# Pairing a minibinder with a strand edge of SycN

An exposed β-strand edge beside a leucine-rich helix poses a double problem. The backbone needs hydrogen-bond partners at precise distances, while the nonpolar side chains around it need to be covered closely. Such was the site on SycN, a type III secretion chaperone from Lampropedia aestuarii, faced by this 65-residue minibinder.

Target sequence: MSLEQALTELGQNIQLEISPAQAAQGLQLRLDSQARLGIAAHETHVRVHISHPVQAYETSPLLLRALKQDTMASGDALIQHGWFEQDAQDWFVQAIQIPLEQINATRLLQAIDLLMSRFELLRAS

Starting binder: MVRILLDKNGEVIKVIDDDDEDEDEEVEVLEKIETDNYVLVYLRIGDKNYGVLGSKKYPNEIIFQ

Here is the predicted structure of the unmutated complex.
């Protein structure tokens, strides 16, 4: 299934109309929490990322907690983590890459759920 | 868009700044913290700071908006 088809189906699953032009460029959304969700093709993989707005004092503790936790136990557990500052706002970034040949709406939803759950775990600690 | 490539040891292989390809920016490693499976690298690229968590099993590419 192509990324464009998977994004169209994802939109139907979350009751969001994604035009063919939007699906061809990838997906960029701002969530209710003000987090930024992005889904786009990059070479042989699709990158699913969520950037969470955080306070400056949270950045190192979040990264250190992520560093000290063991690998995720699942086969898609390699979650990339990062931090950057843009326009005086600190962003905590999580991303996962999925091979293009594995892409469908279910896989994208699972990736989004994984990233959101991981962030909640890190922040609650 | 800034792309940061790390090797398995947390060493910076390459930094690609799609918005400023004509300018060579200095990359400084500020701190590196390791566990058995992961490495956390704090970087300064130009006048901006980044934190990147990488895997020791695979080279990593992290992308910032």
């Amino acid at each position: 299934m192509s990324l464009e088809q998977a994004l169209t189906e994802l939109g139907q699953n979350i009751q969001l109309e994604i035009s063919p032009a939007q699906a061809a460029q990838g997906l960029q959304l701002r969530l209710d929490s003000q987090a930024r969700l992005g889904i786009a093709a990059h070479e042989t993989h699709v990158r699913v990322h969520i950037s969470h707005p955080v306070q400056a004092y949270e950045t190192s503790p979040l990264l250190l907690r992520a560093l000290k936790q063991d690998t995720m136990a699942s086969g898609d557990a390699l979650i990339q983590h990062g931090w950057f500052e843009q326009d005086a706002q600190d962003w905590f970034v999580q991303a996962i890459q999925i091979p293009l040949e594995q892409i469908n709406a279910t896989r994208l939803l699972q990736a989004i759920d994984l990233l959101m759950s991981r962030f909640e775990l890190l922040r609650a600690s | 868009m800034v792309r940061i490539l790390l090797d398995k040891n947390g060493e910076v292989i390459k930094v690609i700044d799609d918005d400023d390809e004509d300018e060579d920016e200095e990359v400084e490693v500020l701190e590196k913290i390791e566990t058995d499976n992961y490495v956390l690298v704090y970087l300064r690229i130009g006048d901006k700071n980044y934190g990147v968590l990488g895997s020791k099993k695979y080279p990593n590419e992290i992308i910032f908006q």

All structures and outcomes here were computed, with each verdict resting on a predicted complex and none on an experiment. In each step, a script made two mutations in the baseline, the best binder so far.

## The paired strands and the neighbouring helix

Step 1, S55Y/F64M, made predicted binding far weaker. Binder Ser55 had only grazed target Leu78, but binder Phe64 had covered the target's Gly82, Trp83, Phe84 and Val93. Flexible methionine may have been a poor substitute for a flat ring, although the variant could not be placed reliably and either mutation could have been responsible.

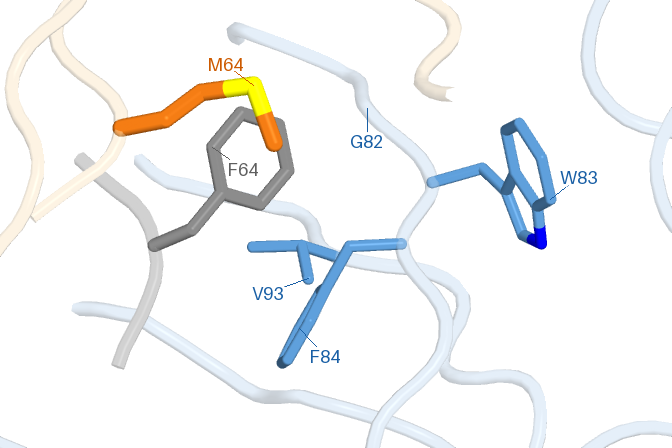
F64M laid onto the earlier pose beside target Gly82, Trp83, Phe84 and Val93, with the old side chain gray, the new one orange and target residues blue. In every panel, a dashed line is a polar contact in that particular model; the text follows the consensus of the predictions, so the two can differ.

In step 2, I33V/Q65G, predicted affinity fell sharply. Valine shortened a side chain that had rested on target Leu67, and glycine removed one that had brushed target Phe84 and Gln86. No dependable complex emerged, and those modest contacts did not explain so large a loss.

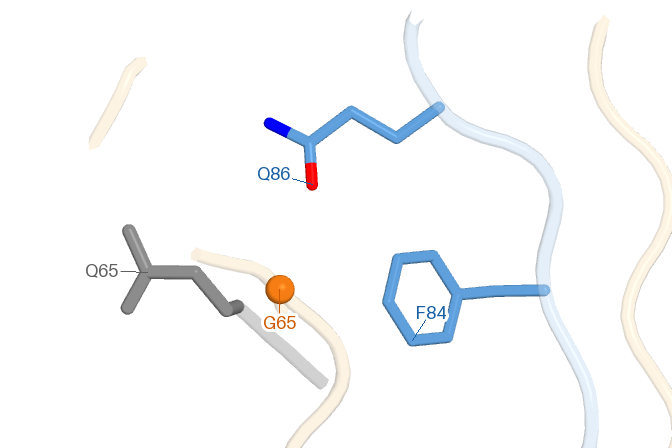
Q65G near target Phe84 and Gln86.

Step 3, Y38K/L40H, was predicted to bind much worse. Binder Tyr38 had touched target Thr71, while binder Leu40 had nestled among the helix's Leu63, Leu64 and Leu67. Burying polar histidine among leucines was plausibly costly, but the docking was too uncertain to show it.

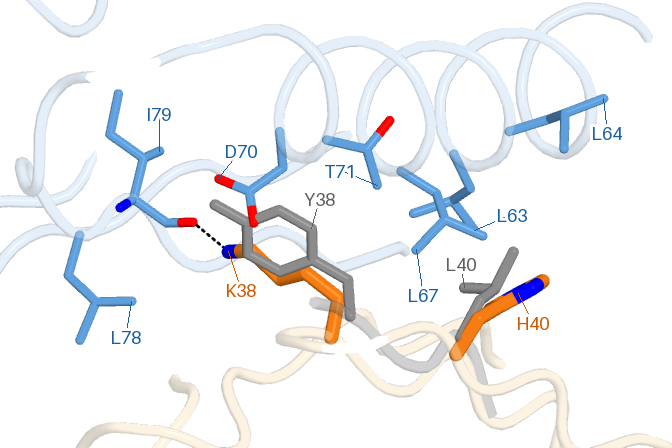
Y38K/L40H with target Leu63, Leu64, Leu67 and Thr71.

With E61I/Q65R in step 4, predicted affinity again dropped steeply, and no trustworthy pose remained. Binder Glu61 had hydrogen-bonded to target His42, which an isoleucine side chain cannot do. Arginine also put a long, charged group at the binder's C-terminus, where glutamine had made only glancing contact.

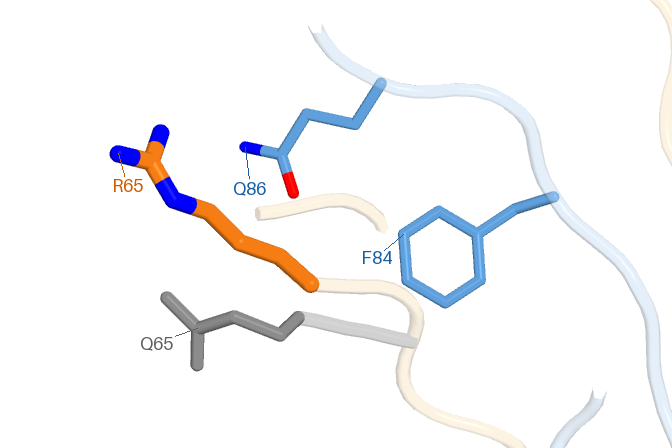
Q65R near target Phe84 and Gln86.

Step 5, G51M/N60R, was predicted to weaken binding greatly. Binder Asn60 had been peripheral, skimming target Gln80, whereas binder Gly51 had paired backbone to backbone with target Trp83. Methionine may have needed more room than that pairing allowed, though its position could not be established.

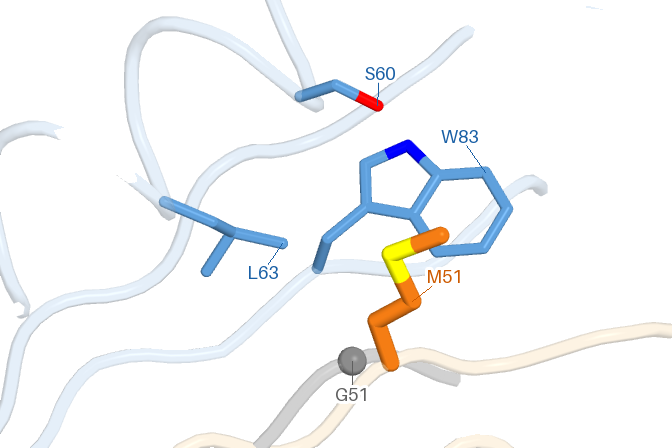
G51M with target Ser60, Leu63 and Trp83.

For L40P/I63V, step 6, predicted binding was far weaker and the pose unresolved. Proline has no amide hydrogen and suits strands poorly, so it may have distorted the binder strand facing the target's leucines. Valine simultaneously trimmed binder Ile63, which had lain against target His42 and Arg47.

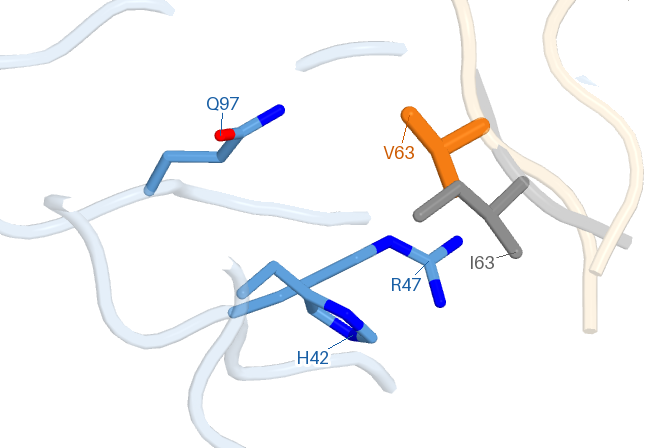
I63V with target His42, Arg47 and Gln97.

Y38A/Y50P brought another large fall in predicted affinity in step 7. It removed the binder rings that had met target Thr71 and Phe84, respectively. It also placed proline directly beside the backbone pairing at binder Gly51, a likely disturbance, although there was no reliable structure to inspect.

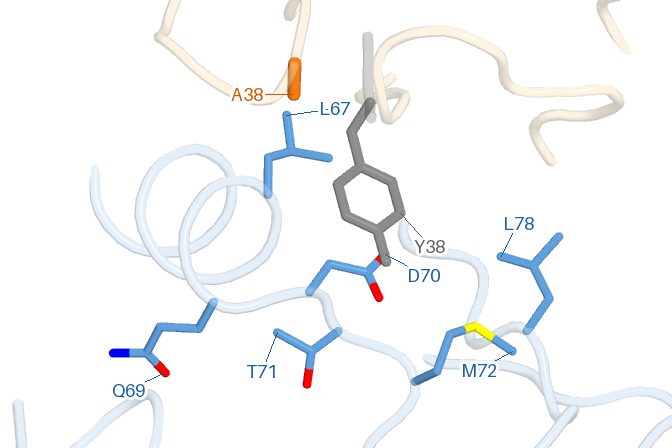
Y38A with target Leu67, Gln69 and Thr71.

Step 8, N37S/S55F, was also predicted to bind far worse, with no settled orientation. Binder Asn37 had made no lasting contact and Ser55 had scarcely reached target Leu78, so lost contacts offered little explanation. As in step 1, a ring at position 55 might have been too bulky. The starting design remained the baseline.

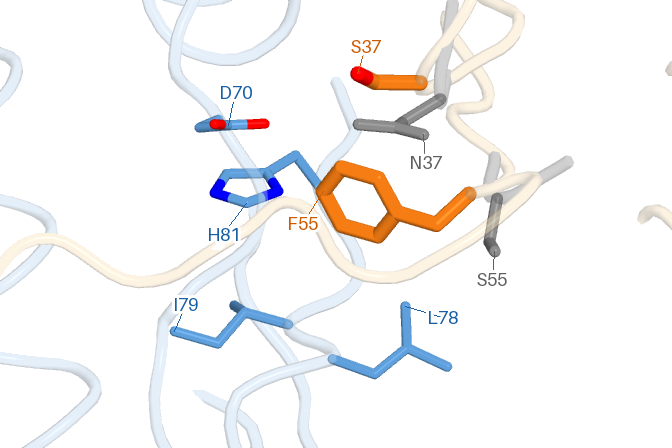
N37S/S55F laid onto the earlier pose near target Asp70, Leu78, Ile79 and His81.

## The end of the target helix

In step 9, Y38K/K48R, predicted affinity rose. Where tyrosine had leaned on target Thr71, binder Lys38 lay along target Leu67 and hydrogen-bonded to the backbone of target Ala66 and Gln69. Free carbonyls at the end of a helix are natural partners for an ammonium group. Binder Arg48 only brushed target Glu85 and Gln86, so the lysine seemed the likelier contributor. The result also cast suspicion on L40H in step 3. Both mutations were carried forward.

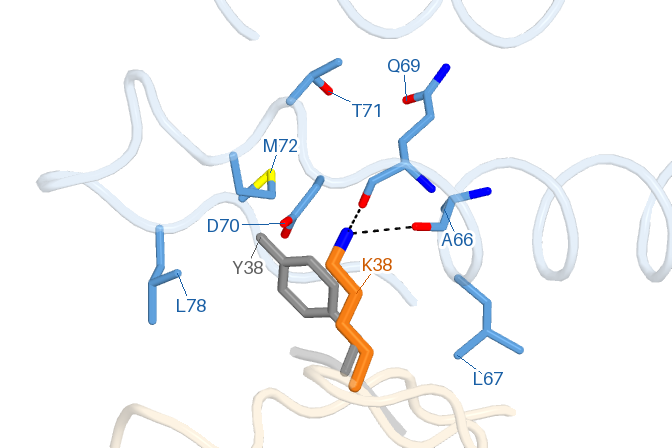
Y38K with target Ala66, Leu67, Gln69 and Thr71.

Step 10, K38R/Y42K, was predicted to weaken binding and was dropped. Binder Arg38 kept the bond to target Ala66 and added one to Thr71, but lost the target's Gln69 and Leu67. Binder Lys42 still hydrogen-bonded to target Ser60, yet no longer covered target Leu63 and Trp83. Reduced nonpolar contact may have outweighed the additions elsewhere, which included a backbone bond to target Glu85.

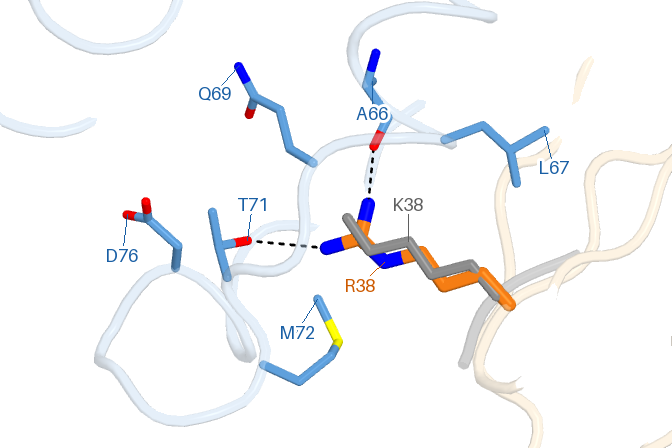
K38R with target Ala66, Leu67, Gln69 and Thr71.

## Around the target's Trp83

After N49Q/G51W in step 11, predicted binding was much weaker. Binder Trp51 kept the backbone pairing and reached target Leu63 and Trp83, but binder Tyr42 lost its hold on those same residues, and binder Gln49 drew back from Trp83. The indole seemed to have displaced existing packing, and new hydrogen bonds at the periphery did not make up for it.

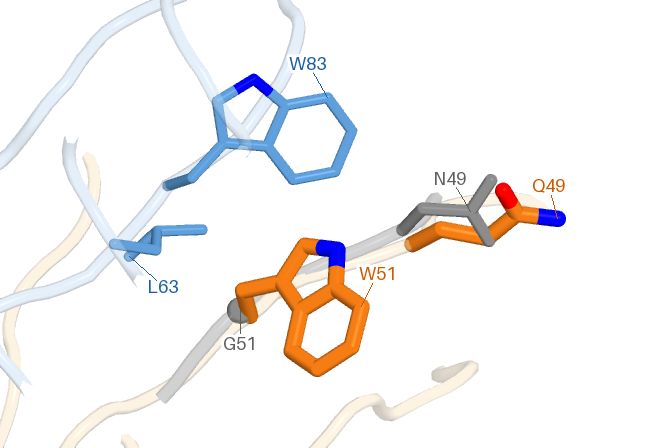
N49Q/G51W with target Leu63 and Trp83.

Step 12, N49K/Y50F, was predicted to strengthen binding and became the baseline. Binder Lys49 lay against target Trp83, as asparagine had, and binder Phe50 met target Phe84, as tyrosine had. Elsewhere, binder Ile33 gained target Leu64 while binder Ile62 lost target Gln80. Lysine's methylenes may have suited the indole better, but the largely unchanged contacts did not account for the gain.

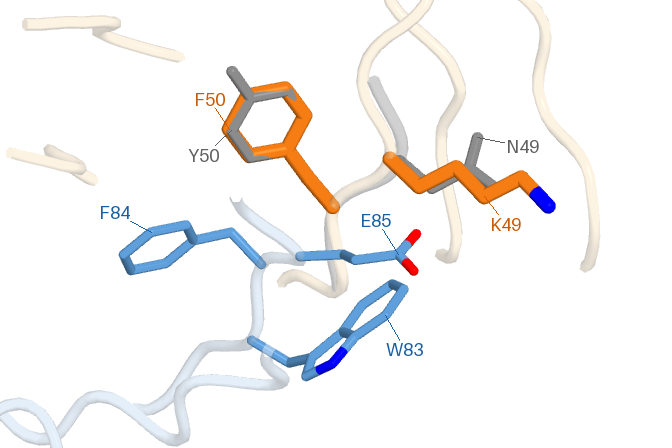
N49K/Y50F with target Trp83, Phe84 and Glu85.

Predicted affinity rose with G51A/Q65N in step 13, and both were kept. Binder Ala51 preserved the backbone pairing and set its methyl against target Trp83, although binder Tyr42 lost contact with that ring. Binder Gln65 had by then been resting on target His49; the shorter asparagine kept that contact and hydrogen-bonded to both His49 and target Arg47. Either mutation could have helped. Considering the methionine and tryptophan variants, position 51 appeared to have room for only a small group.

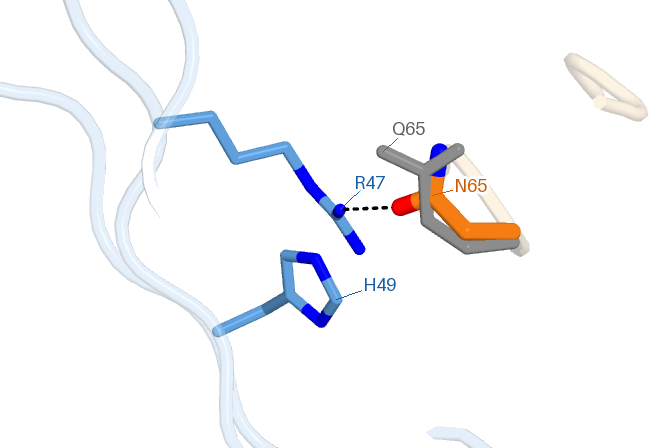
Q65N with target Arg47 and His49.

## The target's His81 and the sheet face

Step 14, L53D/I62Y, was predicted to bind worse. Binder Leu53 had bridged the target's helix and strand, touching Ala66, Leu67 and His81. Aspartate added hydrogen bonds to His81 but abandoned the helix, while binder Tyr62 met target Gln80 much as isoleucine had. Binder Lys38, Lys49 and Phe64 each lost contact too. Polar bonds were apparently a poor exchange for a nonpolar bridge.

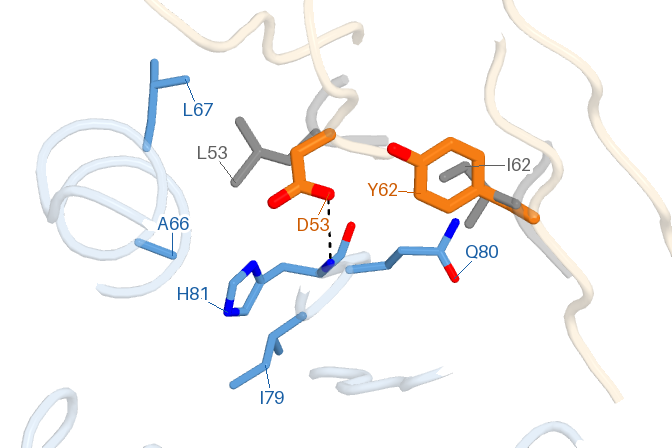
L53D/I62Y with target Ala66, Leu67, Gln80 and His81.

K49R/L53F left predicted affinity essentially unchanged in step 15, so the baseline stood. Binder Arg49 added a salt bridge to target Glu85. Binder Phe53 kept the leucine's nonpolar contacts and extended to target Leu63, but lost the backbone bond to target His81. Gains and losses may have cancelled.

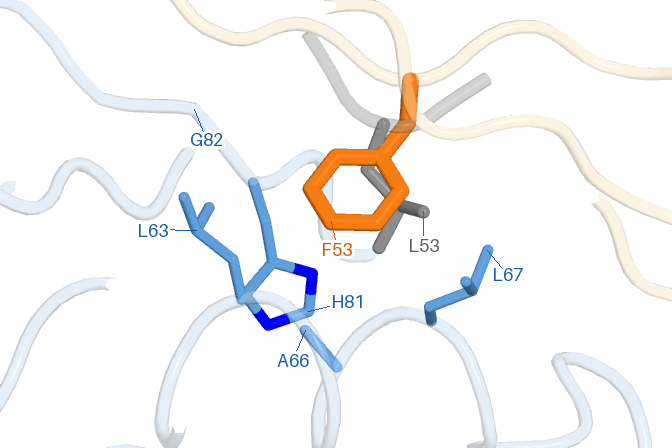
L53F with target Leu63, Ala66, Leu67 and His81.

In step 16, I62F/F64R, predicted affinity fell heavily. Binder Arg64 gave up the whole patch formed by target Gly82, Trp83, Phe84 and Val93, and brought its positive charge close to target Arg47. Binder Phe62 only skimmed target Gln80, and the backbone bond to target Glu85 disappeared. Lost burial together with charge repulsion was the most plausible explanation.

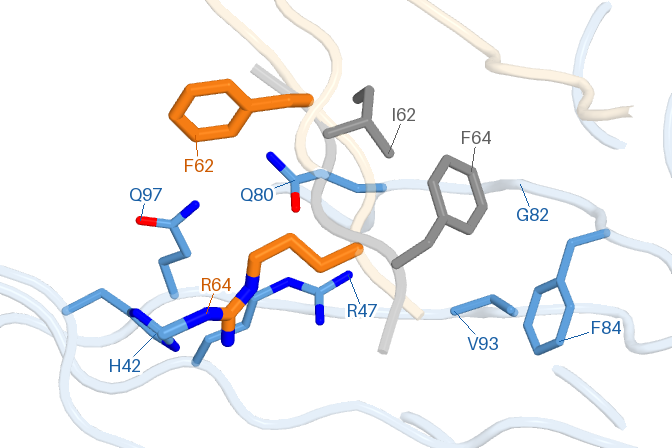
I62F/F64R with target Arg47, Gln80, Gly82, Phe84 and Val93.

Step 17, K49R/N65R, gave weaker predicted binding. Binder Arg49 again formed a salt bridge with target Glu85, this time without the backbone bond. Binder Arg65 lost asparagine's hydrogen bonds to target Arg47 and His49, making only fleeting contact. Since K49R had also been part of the neutral step 15, the terminal arginine was the likelier cause.

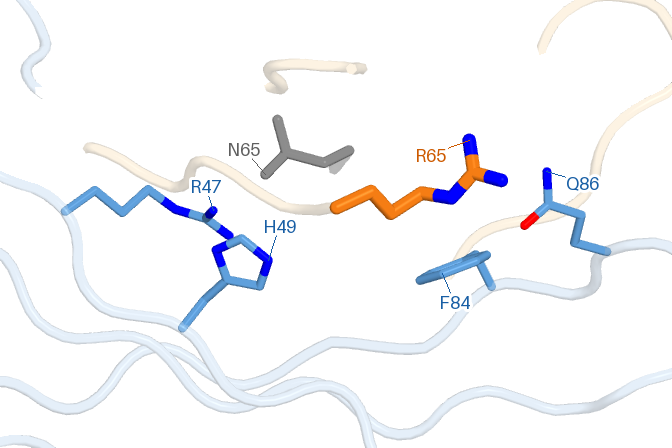
N65R with target Arg47, His49, Phe84 and Gln86.

## Facing the target's leucines

With E23G/V39I in step 18, the design was predicted to bind better, and it became the baseline. Binder position 23, in a loop, made no sustained target contact before or after, and binder Ile39 grazed target Leu67 just as valine had. The contacts did not explain the improvement; an effect on the binder's own fold was possible.

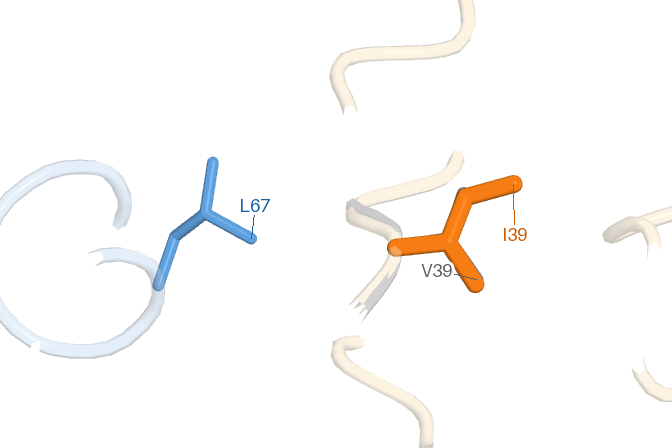
V39I near target Leu67.

Step 19, I33V/A51W, made predicted binding far weaker and left the placement uncertain. Valine shortened binder Ile33, which had touched target Leu64 and Leu67, and tryptophan replaced the methyl lying against target Trp83. Crowding at position 51 would agree with steps 5 and 11, but I33V had also accompanied the loss in step 2, so both remained suspect.

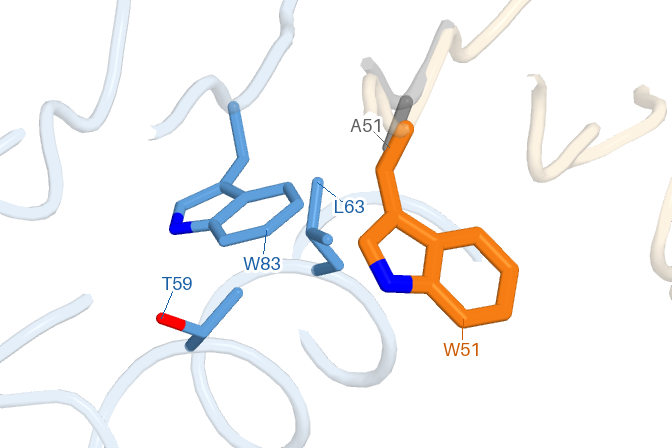
A51W with target Thr59, Leu63 and Trp83.

## The assembled interface

The best design was that of step 18, carrying E23G/Y38K/V39I/K48R/N49K/Y50F/G51A/Q65N. It was predicted to bind far better than the starting design, with a confidently modelled interface.

Final binder: MVRILLDKNGEVIKVIDDDDEDGDEEVEVLEKIETDNKILVYLRIGDRKFAVLGSKKYPNEIIFN

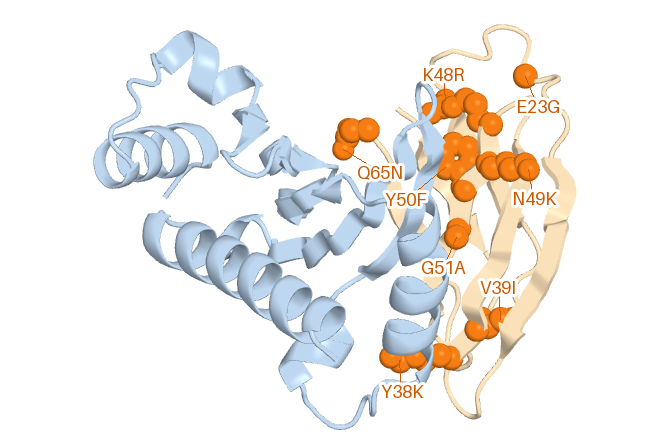
The whole final complex, with the target pale blue, the binder pale orange and side chains that differ from the start shown as orange spheres.

## What this surface of SycN asks for

The predictions favored backbone pairing from binder positions 49, 51 and 53 to target Glu85, Trp83 and His81, with a small side chain, alanine in the best design, at 51. Nonpolar side chains surrounded this pairing. Binder Ile33, Leu40, Tyr42 and Leu53 covered the helix leucines, binder Phe50 and Phe64 met target Phe84, and binder Ile63 lay against target His42 and Arg47. Polar groups were favored at the margins: lysine at 38 for the carbonyls at the helix end, lysine at 49 along target Trp83, and asparagine at 65 beside target Arg47 and His49.

The predictions argued against bulk at binder positions 51 and 55, proline in the contacting strands, polar replacements for Leu40 or Leu53, and arginine at 64 or 65, near the target's Arg47. Extra hydrogen bonds did not rescue variants that gave up nonpolar packing. Because every step changed two residues, these preferences remain inferences for any single position.